Side-chain substitutions in a nanobody modelled against a Nonomuraea anti-sigma factor antagonist

The target was an anti-sigma factor antagonist from Nonomuraea, or possibly one domain of it: MIVRPDGEGTVLLAGELDTLGARVLREHLESWFLRPSGRRLVLDASAVTFMDVAGLRVLVWAHERLGESGGELVLRRPAHPVLRLLDVCGPHGLVIDLD

The starting binder was a nanobody of 115 residues: QVQLQESGGGLVQAGGSLRLSCAVSGIPASRLDTYWYRQAPGKQRELVAIILTRGTTAYADSAKGRFTISRDNTKNTVYLQMDNLKPEDTAVYYCNARRGSAEYWGQGTQVTVSS

Predicted structure:
Amino acid sequence: MIVRPDGEGTVLLAGELDTLGARVLREHLESWFLRPSGRRLVLDASAVTFMDVAGLRVLVWAHERLGESGGELVLRRPAHPVLRLLDVCGPHGLVIDLD
Amino acid sequence: QVQLQESGGGLVQAGGSLRLSCAVSGIPASRLDTYWYRQAPGKQRELVAIILTRGTTAYADSAKGRFTISRDNTKNTVYLQMDNLKPEDTAVYYCNARRGSAEYWGQGTQVTVSS
Repeated sequence: MIVRPDGEGTVLLAGELDTLGARVLREHLESWFLRPSGRRLVLDASAVTFMDVAGLRVLVWAHERLGESGGELVLRRPAHPVLRLLDVCGPHGLVIDLD
Repeated sequence: QVQLQESGGGLVQAGGSLRLSCAVSGIPASRLDTYWYRQAPGKQRELVAIILTRGTTAYADSAKGRFTISRDNTKNTVYLQMDNLKPEDTAVYYCNARRGSAEYWGQGTQVTVSS
């Protein structure tokens, strides 16, 4: 799992968002939340090749964390594996942008 | 044999509304992931909206707040409701459906928005 900042408030995700990938993502986002950053976090999921419920839990956690502080999480350009899991398990209020 | 047929396009003034239909035959529409694309002359085809088999929807930025994708299983049809239309929405709109590796396209319907 690769987690890479791509400018202000955007993080690029690549690879497998499984148990290990979710842990990597969570650690990066915990660090991100410690900064005086904007209220909007964009996770670009176009290069995610796999996602399971461990990945979904991290996305929901981040969504709820930002919501508590008046912020917004946007899941951008989710690849098909991400869309499939959200369709099966429900989107849990996650905001999805296609572009 | 799975087939998609779009309808509902036409000429409309800016600020107006249209509802596009993608009639599905040969399979229940609820078994397909359905996509609306559009292509303006000289531009690349762009994804506008999706509806997945369990009803999850998502939109491009240009469509958010103005367009709504929906599915009516009794009519086996997927709709794109387009409100507050702008000249920039002028394009041929295509219905695309997917089941696993299988992919189907309609022939497209022209939408023209005049000022």

The site comprised a helical stretch of the target around L83, R84 and D87, and the end of its chain, from I96 to D99. The nanobody initially met it mainly through CDR2, with help from CDR1 and the framework. Numbering is sequential along each chain, with no antibody scheme, and residues are the binder's unless assigned to the target. All structures and changes in binding were computed, and none was checked by experiment.

Round 1 combined A58Y in CDR2 with R98Y in CDR3. A58 had rested against target I96 and L98, whereas R98 had no stable partner. The variant ranked worse than the starting design, which remained the reference, meaning the best design so far. Y58 additionally reached target L83 and Y98 met target H80, but T53 lost hydrogen bonds to the helix and I50 left target L83. These losses may have outweighed the added aromatic contact.

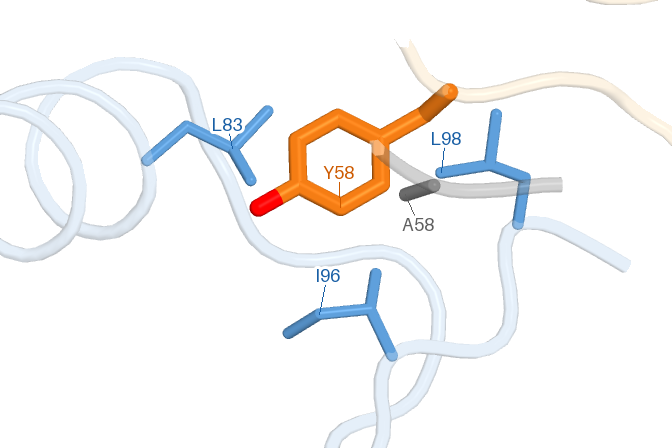
A58Y beside target L83, I96 and L98, with the old side chain in gray, the new in orange and target residues in blue. These views use one predicted model apiece and draw its polar contacts as dashes; the text counts only contacts that most of the models share.

Round 2 introduced Y35I in CDR1 with G55L and Y59K in CDR2. Y35 had grazed target H80, while the backbones of G55 and Y59 had hydrogen-bonded to target D87 and L98, respectively. Binding was predicted to be far weaker. No reliable complex emerged, so the cause could not be traced to particular contacts.

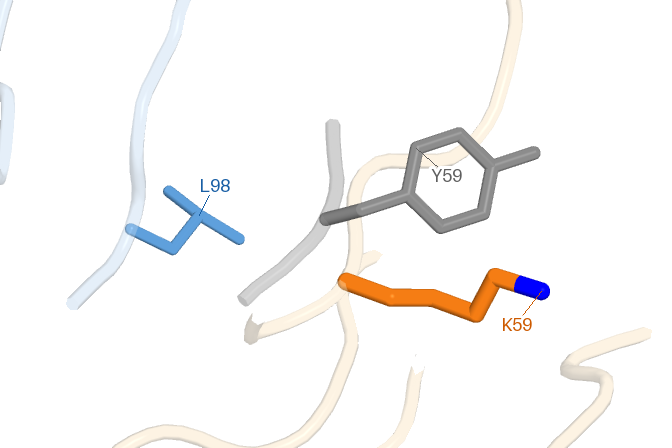
Y59K shown with target L98.

In round 3, D33L in CDR1 accompanied L52T in CDR2. D33 had formed a salt bridge with target R84 while lying near the like charge of target D87, and L52 had touched target L83 and D87. The modelled interface deteriorated. L33 lay against target R84 and D87, T52 kept only the latter, and G55 and T56 lost their backbone bonds to it. Relief of charge repulsion perhaps failed to repay the lost polar bonds and the smaller side chain at 52.

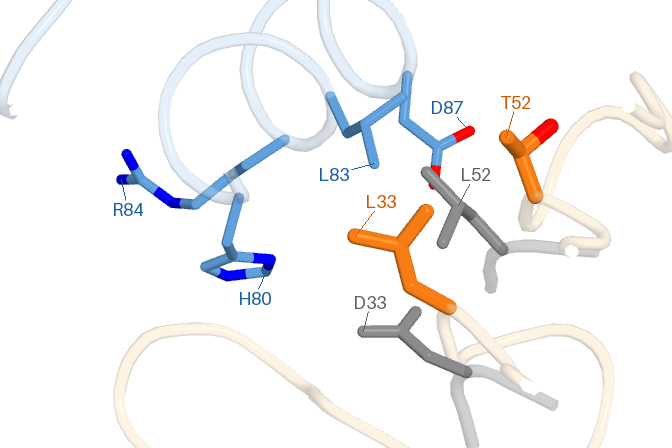
D33L and L52T with target H80, L83, R84 and D87.

Round 4 paired L52D with G55S, altering the leucine that touched target L83 and D87 and the glycine whose backbone bonded to that aspartate. This design ranked far worse and could not be placed on the target with confidence. A new carboxylate beside target D87 would plausibly be repelled, although the serine may also have contributed.

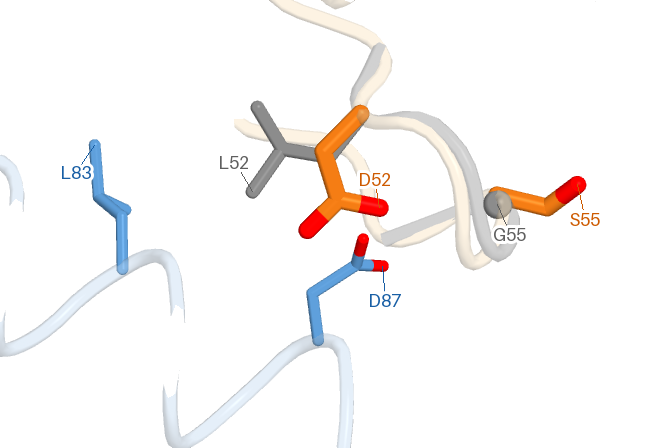
L52D and G55S laid onto the reference pose, with target L83 and D87.

Round 5 tested R31E in CDR1 with R98Y. Neither arginine had made a lasting contact with the target. The variant was predicted to bind far more weakly, and its position was uncertain. The pair made the binder more negative against a site bearing several aspartates, but direct contacts did not explain the result.

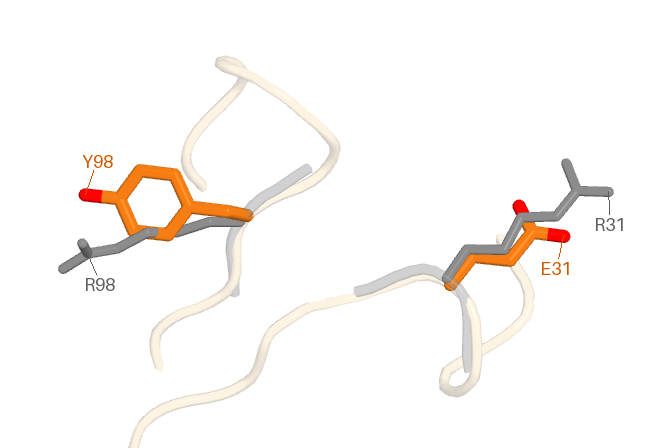
R98Y and R31E laid onto the reference pose, with no target residue near enough to draw.

Round 6 changed consecutive CDR2 residues through R54Y, G55L and T56I. Each had bonded to target D87 through its backbone, and T56 also through its hydroxyl. The ranking was essentially unchanged, and the reference was retained. The backbone bonds survived, Y54 reached target V88, and I56 met target L86 and I96. The added nonpolar contact may have been offset by loss of the D33 salt bridge and of hydrogen bonds from T53.

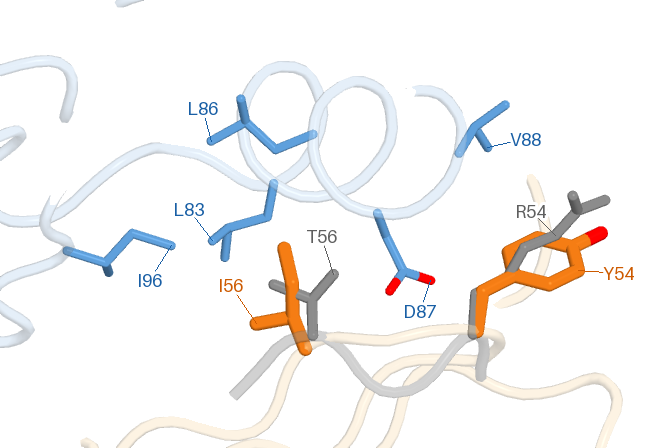
T56I and R54Y with target L83, L86, D87, V88 and I96.

Round 7 combined D33Y with A58Y, replacing the aspartate near target R84 and D87 and the alanine against target I96 and L98. The design was predicted to bind more tightly and became the reference. Y33 lay along target H80, R84 and D87, hydrogen-bonding to the last, while Y58 spanned target L83, I96 and L98. Exchanging a repelled carboxylate for a hydrogen-bond donor probably helped, as might fuller coverage of the hydrophobic patch, but neither substitution was tested alone.

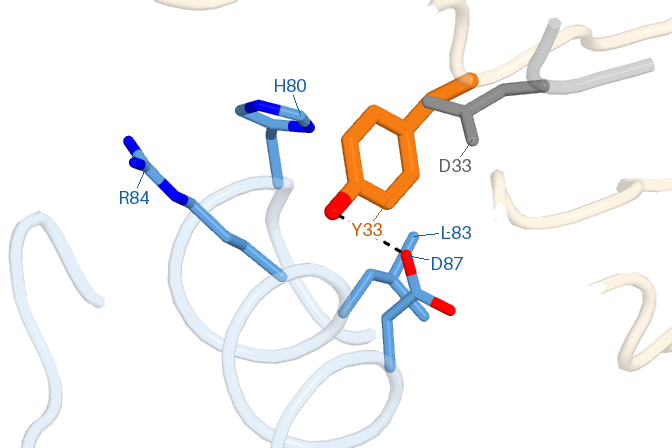
D33Y with target H80, L83, R84 and D87.

Round 8 added Y35S, R98Y and, also in CDR3, S101D. In the new reference, Y35 had touched target L83 and R98 target H80, while S101 had no steady partner. The modelled interface improved, and all three were carried forward. D101 formed a salt bridge with target R84 and a hydrogen bond with target H80, against which Y98 also rested. S35 made no lasting contact, and the Y33 hydrogen bond moved to target H80. A likely contribution was that target R84 regained an acidic partner, this time clear of target D87.

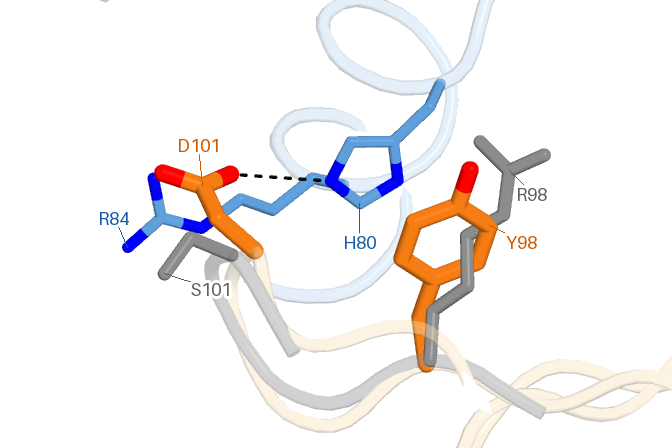
S101D and R98Y with target H80 and R84, the earlier binder laid onto the new pose.

Round 9 comprised R54Y, Y59F and D101G. R54 had bonded to the backbone of target V88, Y59 had brushed target L98, and D101 had engaged target H80 and R84. The result ranked far worse. Y54 leaned on target D87 and F59 remained marginal, but G101 offered no contact, and G100 lost its backbone bond to target H80. Removal of these polar CDR3 links seemed the likeliest cause.

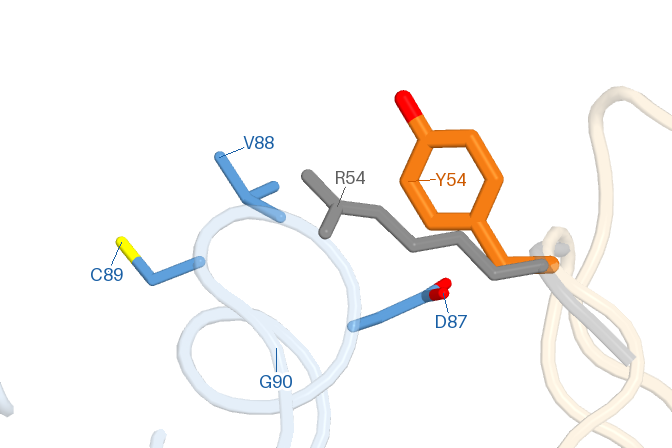
R54Y with target D87, V88, C89 and G90.

Round 10 brought together R54N, Y58R and D101E, at positions that had contacted target V88, target I96 and L98, and target H80 and R84, respectively. Predicted binding was far weaker. N54 only skimmed target D87, and R58 placed a charge against the same hydrophobic pair. E101 scarcely met target R84, suggesting that the salt bridge depended on side-chain length as well as charge.

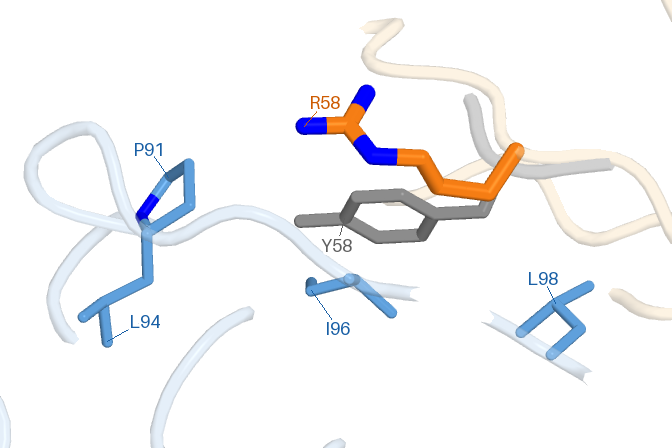
Y58R with target P91, L94, I96 and L98.

In round 11, Y58R was joined by Y98Q and D101Q. Y58 had covered target I96 and L98, Y98 had lain against target H80, and D101 had bonded to target H80 and R84. The variant ranked far worse and gave no dependable binding arrangement. Losing both aromatic rings and the carboxylate presumably weakened both ends of the interface.

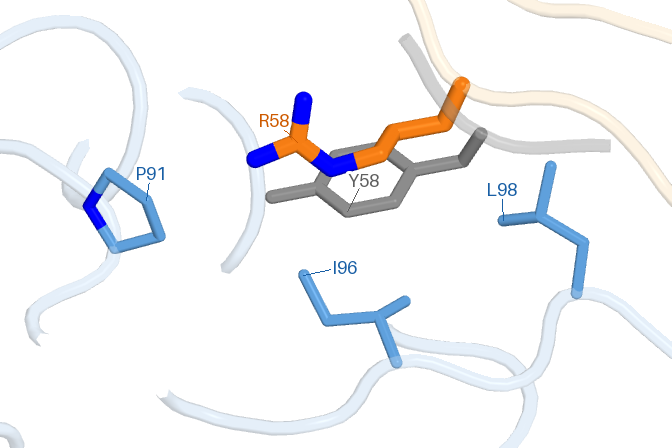
Y58R with target P91, I96 and L98.

Round 12 paired Y58W with R99F in CDR3. Y58 had sat against target I96 and L98, whereas R99 had no persistent contact. This design ranked better and replaced the reference. W58 extended across target L83, P91, I96 and L98, while F99 remained without a partner. The larger indole probably covered this nonpolar surface more fully, though an indirect effect of F99 could not be excluded.

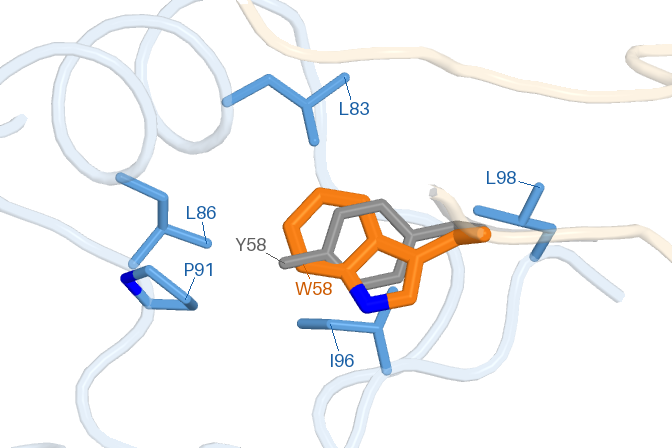
Y58W with target L83, L86, P91, I96 and L98.

Round 13 introduced Y33S and T53A. Y33 had hydrogen-bonded to target H80 and also touched target L83 and D87, while T53 had held target D87 through both backbone and side chain. The modelled interface deteriorated sharply. Neither new residue kept a stable contact, the binder shifted, W58 left target P91, and D101 lost its bond to target H80. One or both original residues therefore appeared to position the binder on the helix.

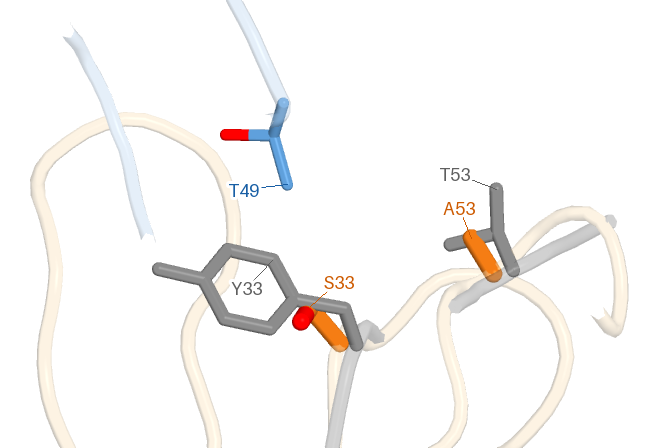
Y33S and T53A with target T49, the earlier binder laid onto the new pose.

Round 14 combined Y33N, I50V in CDR2 and Y98R. Y33 had lain along the helix, I50 had bridged target L83 and L98, and Y98 had contacted target H80. The design was predicted to bind far more weakly, with no trustworthy placement. The combined loss of aromatic and aliphatic surface was a plausible cause, but individual effects could not be separated.

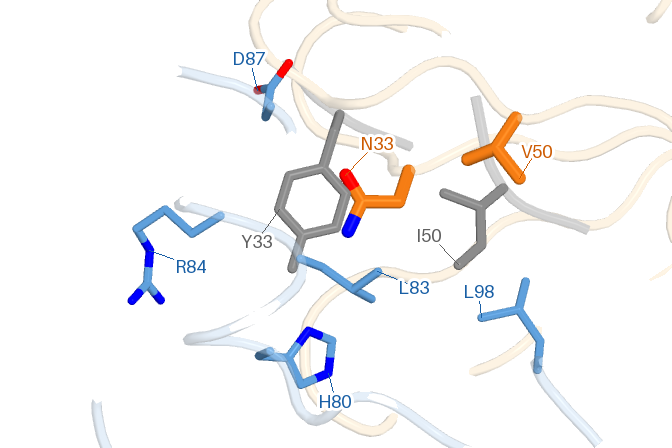
Y33N and I50V with target H80, L83, R84, D87 and L98.

Round 15 tested Y33F, R54Y and D101E. Y33 and D101 had both hydrogen-bonded to target H80, D101 had paired with target R84, and R54 had only skirted target D87, C89 and G90. The variant ranked far worse. F33 preserved the ring contacts and Y54 settled against target D87, V88 and G90, but E101 hardly touched target R84, and positions 33, 100 and 101 no longer bonded to target H80. Extra contact at 54 apparently could not replace this polar network.

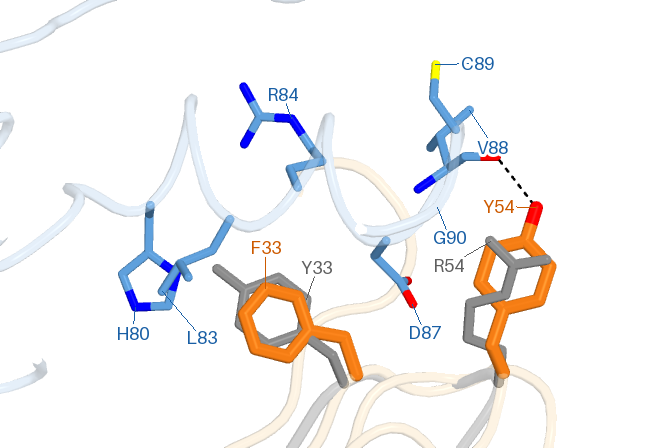
Y33F and R54Y with target H80, L83, R84 and D87 to G90.

Round 16 paired L52F with G100S. L52 had touched target D87, and the backbone of G100 had bonded to target H80. Predicted binding weakened, and the reference stood. F52 reached target L83 and L86 as well, and S100 added a hydrogen bond to target R84, yet W58 lost contact with target L83. The two rings may have competed for the same surface, although the contacts gave no clear explanation.

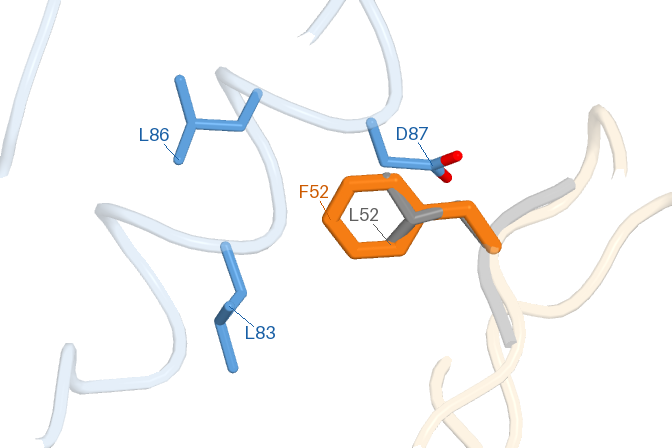
L52F with target L83, L86 and D87.

The best design overall came from round 12 and carried D33Y, Y35S, A58W, R98Y, R99F and S101D. It ranked far better than the start and had a confidently predicted interface. Its sequence was: QVQLQESGGGLVQAGGSLRLSCAVSGIPASRLYTSWYRQAPGKQRELVAIILTRGTTWYADSAKGRFTISRDNTKNTVYLQMDNLKPEDTAVYYCNAYFGDAEYWGQGTQVTVSS

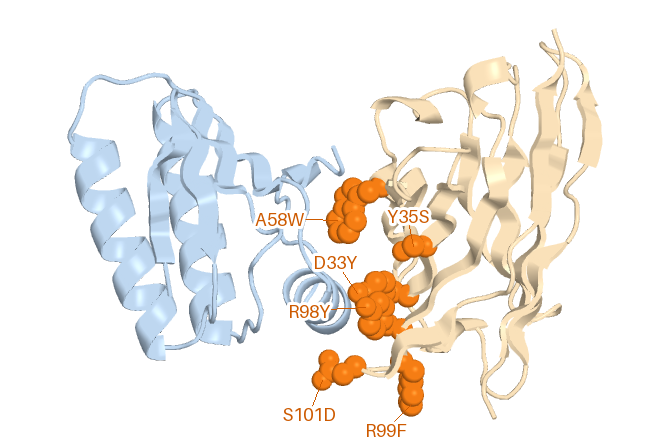
The final complex, with the target in pale blue, the binder in pale orange and side chains that differ from the start as orange spheres.

Taken together, the predictions favored precise polar contacts on the target helix and broad hydrophobic coverage beside it. On the helix, this meant tyrosines at 33 and 98 against target H80, the G100 backbone bonded to that histidine, aspartate at 101 paired with target R84, and T53 and L52 against target D87. The patch formed by target L83, P91, I96 and L98 was best served by tryptophan at 58, supported by I50 and framework L47.

The predictions disfavored designs with small polar residues at 33, aspartate at 52, alanine at 53, arginine at 58, or any tested replacement of D101, even glutamate. Because substitutions always came in groups, these preferences remained inferences. Added bulk at 52 and from 54 to 56 brought no predicted gain, so the modelling favored enlarging side chains only where the network around target H80 and R84 and the coverage of the hydrophobic patch were preserved.